Student: The target is a calcium/calmodulin-dependent protein kinase II association-domain protein from Nostocales.

Target sequence: MKTIIARSALASFSAVALACLSIAPTTPVQAQANCPKVTSPQIAELFDRWNKSLQTGDPNAVTQNYAKNAVLLPTVSNKVRQNHAEIQDYFVKFLELKPVGQINDRNIRLYCGVAIDSGTYTFTVVNNGKTEEVQARYTFVYSKVGNQWLIAEHHSSGMPEKITSSAK

Starting minibinder: NDDDDDDDDVYFVNSRINKSASRARAILALAEQYASSSSPSQRQFLEKLQAMFDGMDDGDDEDLAEFLAIAQRFLDHIIALQQ

Predicted complex (target, then binder):
Amino acid sequence: MKTIIARSALASFSAVALACLSIAPTTPVQAQANCPKVTSPQIAELFDRWNKSLQTGDPNAVTQNYAKNAVLLPTVSNKVRQNHAEIQDYFVKFLELKPVGQINDRNIRLYCGVAIDSGTYTFTVVNNGKTEEVQARYTFVYSKVGNQWLIAEHHSSGMPEKITSSAK
Amino acid sequence: NDDDDDDDDVYFVNSRINKSASRARAILALAEQYASSSSPSQRQFLEKLQAMFDGMDDGDDEDLAEFLAIAQRFLDHIIALQQ
């Protein structure tokens, strides 16, 4: 006698197994399939590169971190700097303080060919022979330019809530 | 159970940075800039400070505060000598 347990009805179970795959969270659904690959630690290293360049005392070395058409909105100057000559000019004065930066808090976000690092940082400086700390809020916008990630925009602003500011 | 879906905003690096350790690194970097040209004894002391810092546990706040005080006095001293 046969037969046939034709229920290999197994078909049923197969279908189940496959249905669960539609979710490939591949990511960044935002059509980033061919974007330059970069990690948050690699973007964090770009601050270290910039910070080390400050410690050379050479404004030209600092300026090389910036894209040719970068924009700098600096903490202690009203003038927005929009090219390498203007950016270098800002750092001629800033580097007199021998600044050494440290990140206090940070948020890094990655997009296709762009990365944003923002938070607060503290500079230890030497002013009139004394070490001082200066805190600021920052945004670095990096873009991939050829083989490099360069600063496309840098905004640095003072902390508005000061304990000892102007007694008024 | 961790969801890898939660990192869709790409990488978000939380800065649980120890402020005393960060300040110590800045002071040592400044001391490196000031000590480099003048004195073998300053260079030797700076190397000792760097070794002490490198050997510290980031979680030991009292040792770090004592280290900071020593490093700061050294930096202040070598800055004053160059004036």

Tutor: All structures and binding outcomes here are computational estimates, and none has been measured.

Student: Does the L30F variant bind less well than the starting design?

Tutor: Yes, far less well, by prediction. Leu30, in the binder's second helix, rests against the target's Lys98, Val100, Thr124 and Val126. With phenylalanine no reliable binding arrangement emerges, perhaps because the rigid ring cannot fit there.

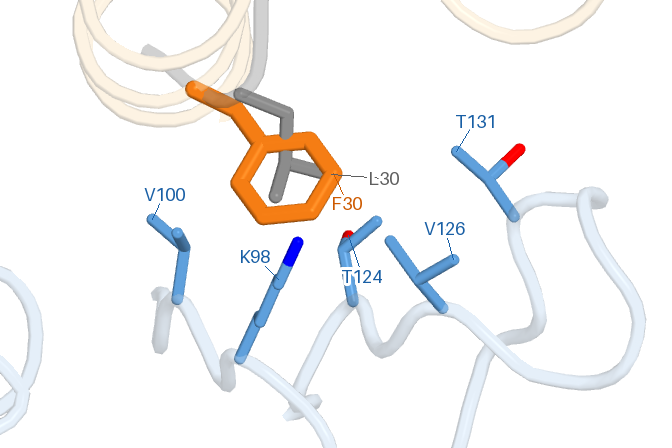
L30F near target Lys98, Val100, Thr124 and Val126, with the old side chain gray, the new one orange and target residues blue. The close-ups each come from a single predicted structure, whose polar contacts are dashed; some don't hold up in repeat predictions, and the text doesn't count them.

Student: Do V10W, A29Q, Y34K and Q83I together damage binding?

Tutor: They do; predicted binding suffers badly. The binder's Ala29 originally meets target Val100, and its Tyr34 meets Lys98 and Val126, while its Val10 and Gln83 only graze the target. The variant cannot be placed reliably. A lysine beside the target's Lys98 might be repelled, but no substitution can be singled out.

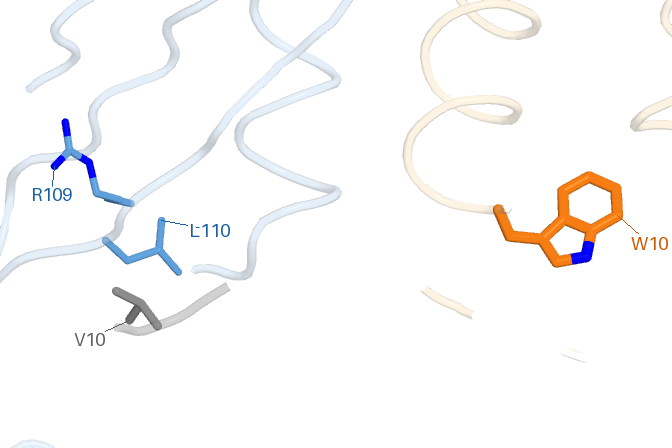
V10W, overlaid on the earlier pose, near target Arg109 and Leu110.

Student: Is the binder improved by K19E with R25E?

Tutor: It appears not; modelled binding is far worse and its geometry uncertain. In the second helix, Lys19 has no lasting target contact and Arg25 just brushes the target's Gln102. Reversing both charges on an already acidic binder may matter, but the contacts don't explain it.

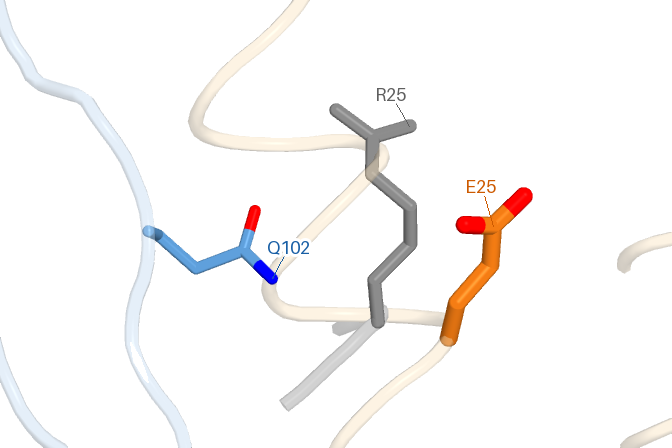
R25E, overlaid on the earlier pose, near target Gln102.

Student: Would Y11R, L30I, Y34Q and Q83I disrupt binding?

Tutor: Yes, severely, in the prediction, leaving no dependable pose. Two aromatic rings go: Tyr11, against the target's Ser40, and Tyr34, against its Lys98 and Val126. That may be costly, though the other substitutions could contribute.

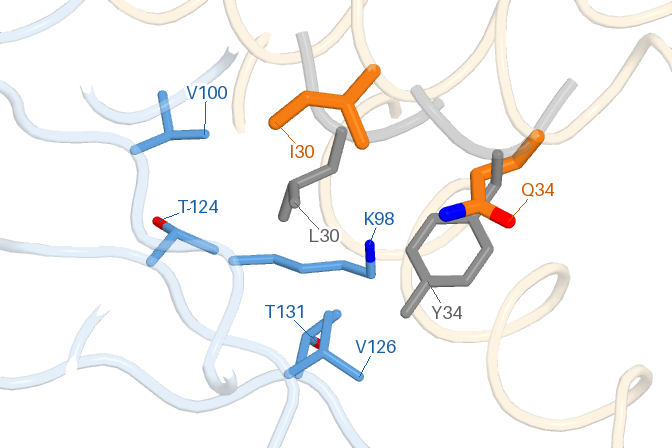
L30I and Y34Q, overlaid on the earlier pose, near target Lys98, Val100, Thr124 and Val126.

Student: Do S38G and H77K make the association less stable?

Tutor: No, it is computed to be more stable, and this becomes the working design. Neither binder position, in a loop and the fourth helix respectively, holds a target contact before or after, and the binder's Ser22 even leaves target Gln102. The contacts don't account for the gain.

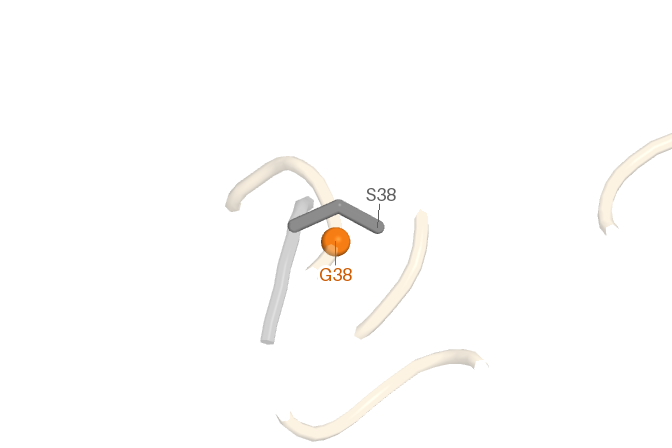
S38G, with no target residue close enough to draw.

Student: Would an L30I variant bind less well than the working design?

Tutor: No, it is expected to bind better, so it is carried forward. Isoleucine gives up the target's Lys98 but keeps Val100, Thr124 and Val126. Branching near the backbone may suit those similarly branched side chains. The earlier loss involving L30I presumably arose from its companions or the different background.

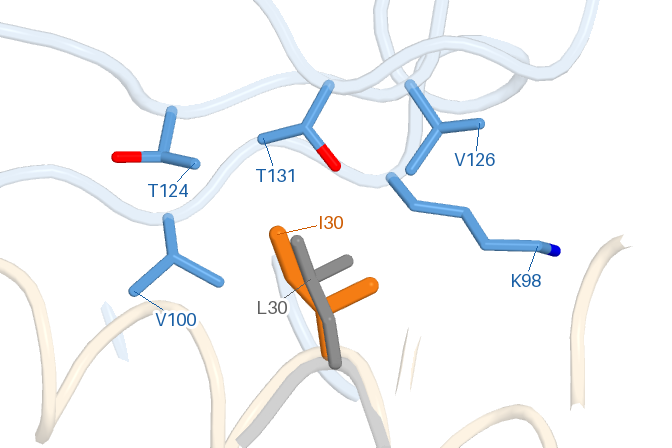
L30I near target Lys98, Val100, Thr124 and Val126.

Student: Does R16A with I30L bind less well?

Tutor: Yes, the prediction is worse. Leucine regains the target's Lys98, but the binder's Arg23 stops nestling against target Glu133, and its Ala26 leaves Thr124. Loop position 16 has no steady contact either way. This fits a preference for isoleucine, though R16A may share the blame.

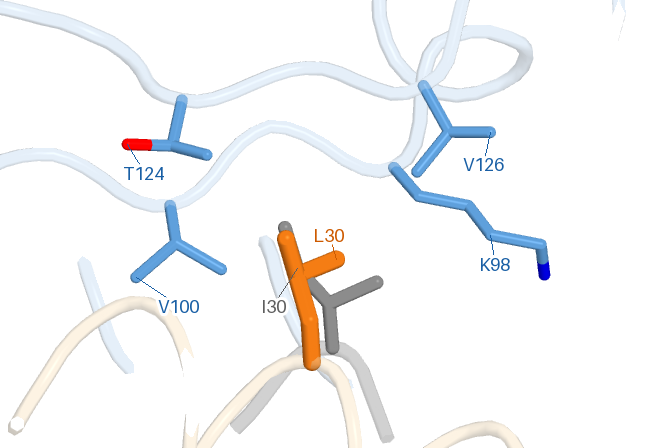
I30L near target Lys98, Val100, Thr124 and Val126.

Student: Does V13Q damage binding?

Tutor: It doesn't; predicted binding holds steady. In the binder's first strand, Val13 lies against target Arg106. Glutamine keeps that contact and adds hydrogen bonding to it, including between the backbones. Burying polar groups may offset the benefit, and valine stays.

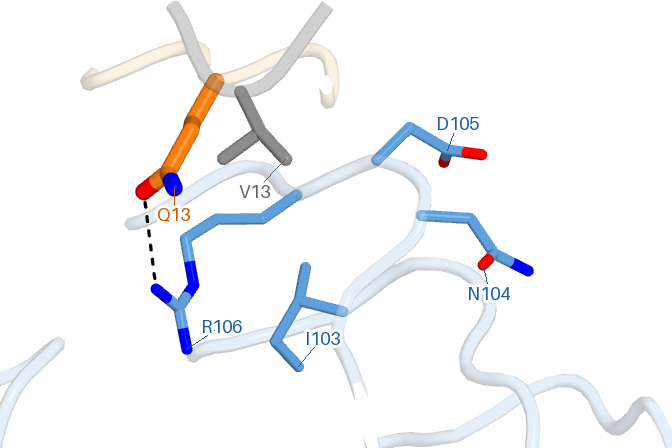
V13Q near target Ile103, Asn104, Asp105 and Arg106.

Student: Is the binder improved by I30M?

Tutor: It appears not; computed binding falls sharply. Methionine keeps the target's Thr124 and Val126 but trades Val100 for Val125, and the binder shifts. Its Leu75 reaches target Thr131, while its Arg23 and Ala26 lose their packing with Glu133 and Thr124. The longer, unbranched chain seems to seat the helix poorly.

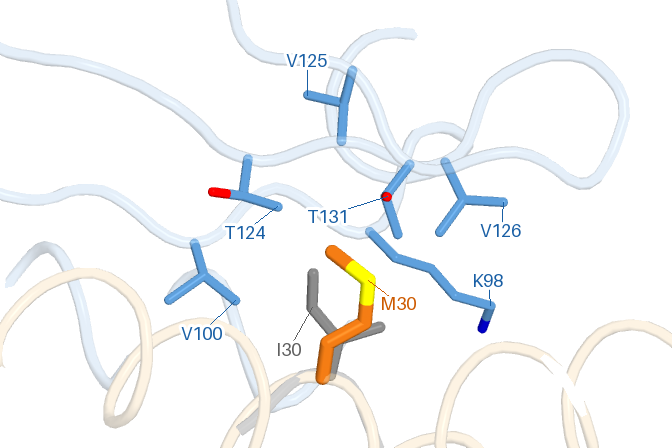
I30M near target Val100, Thr124, Val125 and Val126.

Student: Would S22R disrupt binding?

Tutor: No, it enhances predicted binding and joins the working design. Serine, in the second helix, at most leans on the target's Gln102. Arginine keeps that contact and forms hydrogen bonds with Gln102, the Ile103 backbone and Asn104. Its reach and multiple donors likely suit this polar stretch of strand.

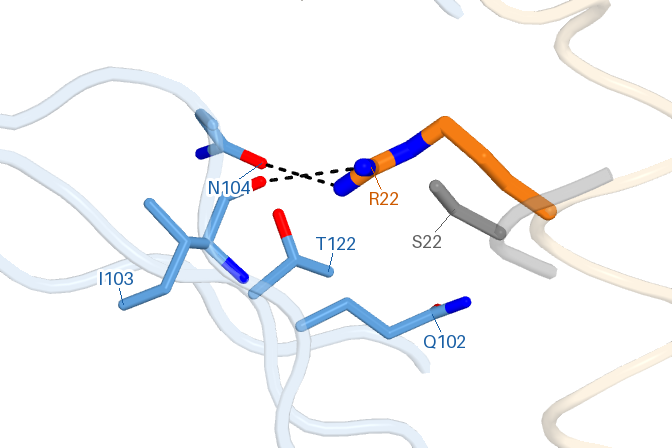
S22R near target Gln102, Ile103 and Asn104.

Student: Does R22V make the association less stable?

Tutor: Yes, as modelled. Valine still touches the target's Gln102, but the hydrogen bonds vanish, which suggests they underlie arginine's advantage.

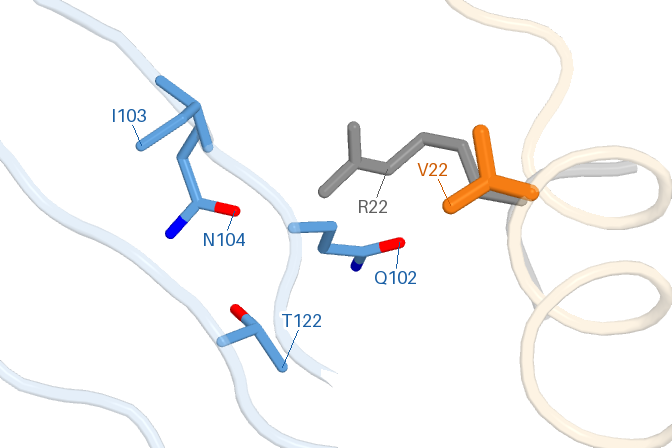
R22V near target Gln102, Ile103 and Asn104.

Student: Would an A29L variant bind less well?

Tutor: No, about as well, by prediction. Leucine retains alanine's contact with target Val100 and extends to Gln55. There is apparently room without much reward, so the working design is unchanged.

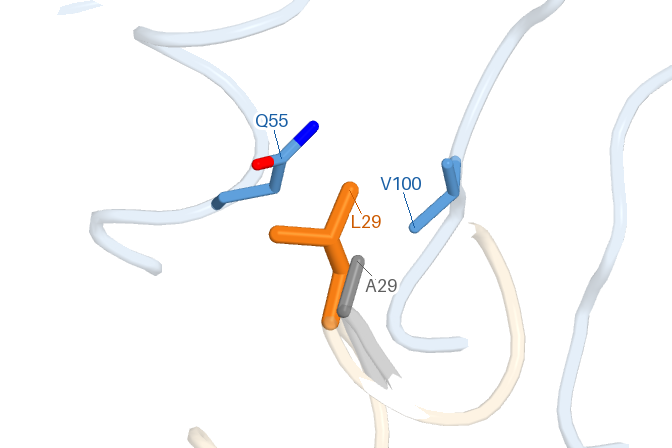
A29L near target Gln55 and Val100.

Student: Does combining V13F, S15T, K19M and Q33I weaken binding?

Tutor: Yes, greatly, in the model. Where the binder's Val13 now only skims the target, Phe13 meets Ile103 and Arg106 and pairs backbones with the latter. Thr15 loses serine's contact with target Asn104, Met19 stays uninvolved, and Ile33 keeps glutamine's partners, Gln55 and Lys98. An oily side chain may suit those polar partners poorly, but the cause is unresolved.

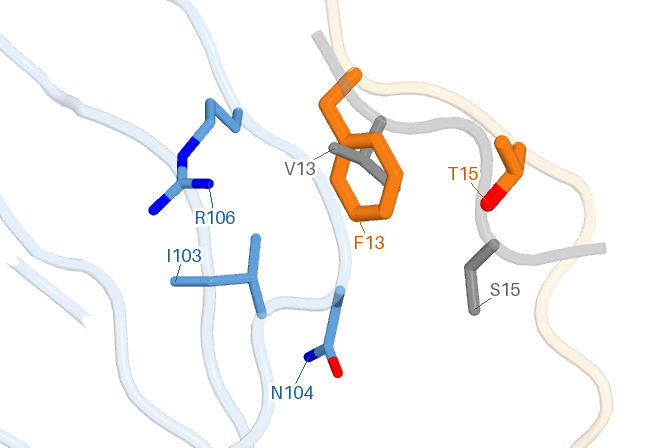
V13F and S15T near target Ile103, Asn104 and Arg106.

Student: Do V13M, A29L, S36R and S37K damage binding?

Tutor: They don't; predicted binding improves, and all four are kept. Met13 lies along target Arg106 with a backbone hydrogen bond, and Leu29 again adds Gln55. Unlike the serine it replaces, Arg36 reaches the target, bonding to the Gln55 backbone, while Lys37 stays clear. The binder's Asp9 also pairs backbones with target Leu110, and its Arg22 gains a bond to the Gln102 backbone. A29L alone changes little, so the gain probably needs one or more of the others.

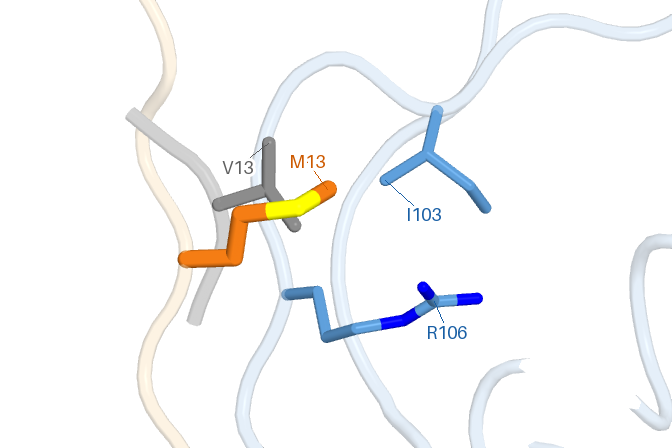
V13M near target Ile103 and Arg106.

Student: Is the binder improved by F45E?

Tutor: It appears not; the prediction hardly moves. Neither residue at this third-helix position engages the target, though the binder's Ile79 slips off target Gly129. Phenylalanine stays.

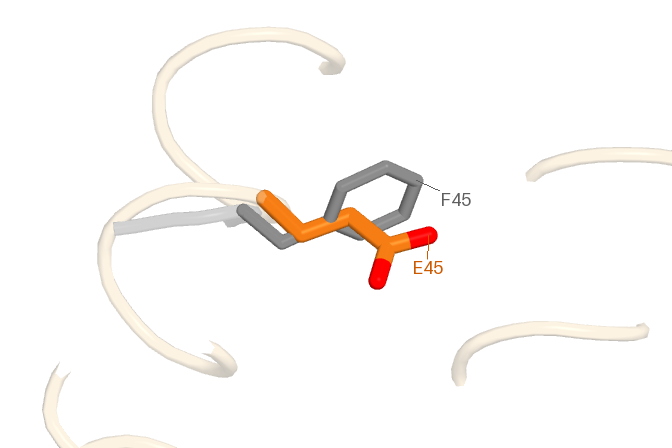
F45E, with no target residue close enough to draw.

Student: Would D7L disrupt binding?

Tutor: No, modelled binding looks undisturbed, and the substitution is not kept. This first-helix position has no steady contact either way. The binder's Asp9 and Met13 lose their backbone bonds and its Tyr11 leaves target Ser40, so those contacts may be dispensable.

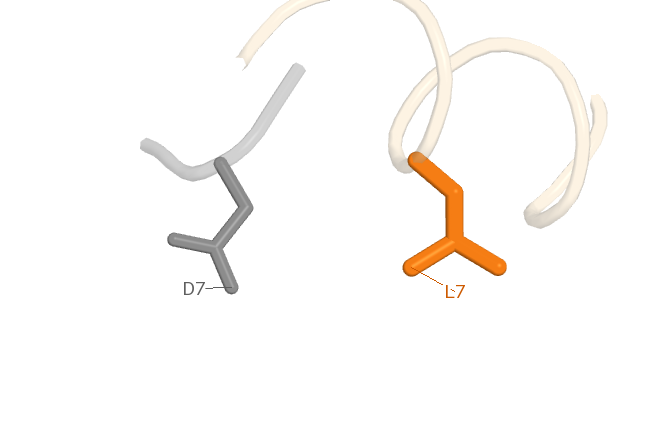
D7L, with the old binder overlaid on the new pose and no target residue close enough to draw.

Student: Does R22M make the association less stable?

Tutor: Yes, far less stable, by prediction. Methionine still lies against target Gln102 and bonds to it through its own backbone, but the bonds to the target's backbone and Asn104 disappear. Length without arginine's donors seems insufficient.

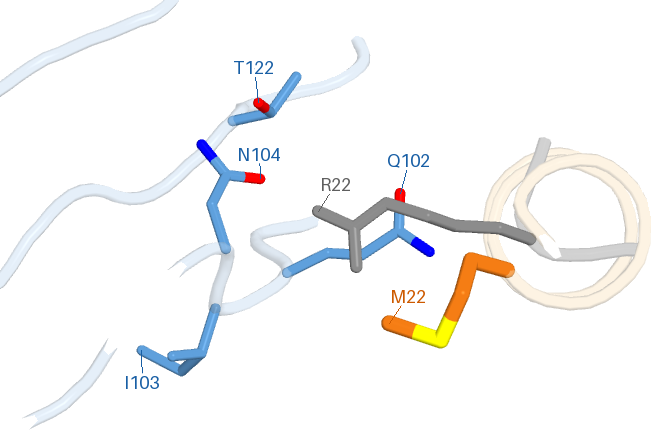
R22M near target Gln102, Ile103 and Asn104.

Student: Which design is best overall?

Tutor: The one carrying V13M, S22R, A29L, L30I, S36R, S37K, S38G and H77K. It is predicted to bind far better than the start, with a confidently modelled interface.

Final sequence: NDDDDDDDDVYFMNSRINKSARRARAILLIAEQYARKGSPSQRQFLEKLQAMFDGMDDGDDEDLAEFLAIAQRFLDKIIALQQ

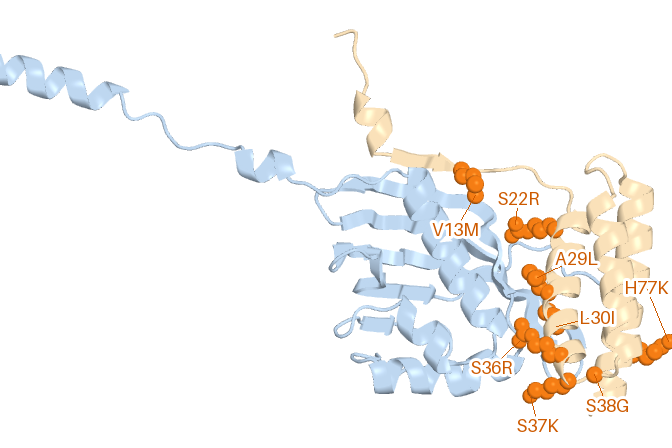
The final complex, with the target pale blue, the binder pale orange and side chains that differ from the start as orange spheres.

Student: What does this target want from a binder?

Tutor: The predictions favor a second helix that combines snug nonpolar contact with hydrogen bonding. Isoleucine at binder position 30 suits the target's Val100, Thr124 and Val126, flanked by Ala26 and alanine or leucine at 29. Arginine at 22 suits the target's Gln102 to Asn104.

Other modelled contacts are not tested individually: the binder's Arg23 forms a salt bridge with target Glu133, its Arg36 bonds to Gln55, its Tyr34 meets Lys98, and its Gln72 and Ile79 meet Thr131 and Val126. Its first strand pairs with target Arg106 and Ile108, though extra bonding there does not reliably help.

The predictions argue against phenylalanine or methionine at 30 and valine or methionine at 22. More tentatively, since these changes come in groups, they also disfavor replacing Tyr34 or making positions 19 and 25 acidic.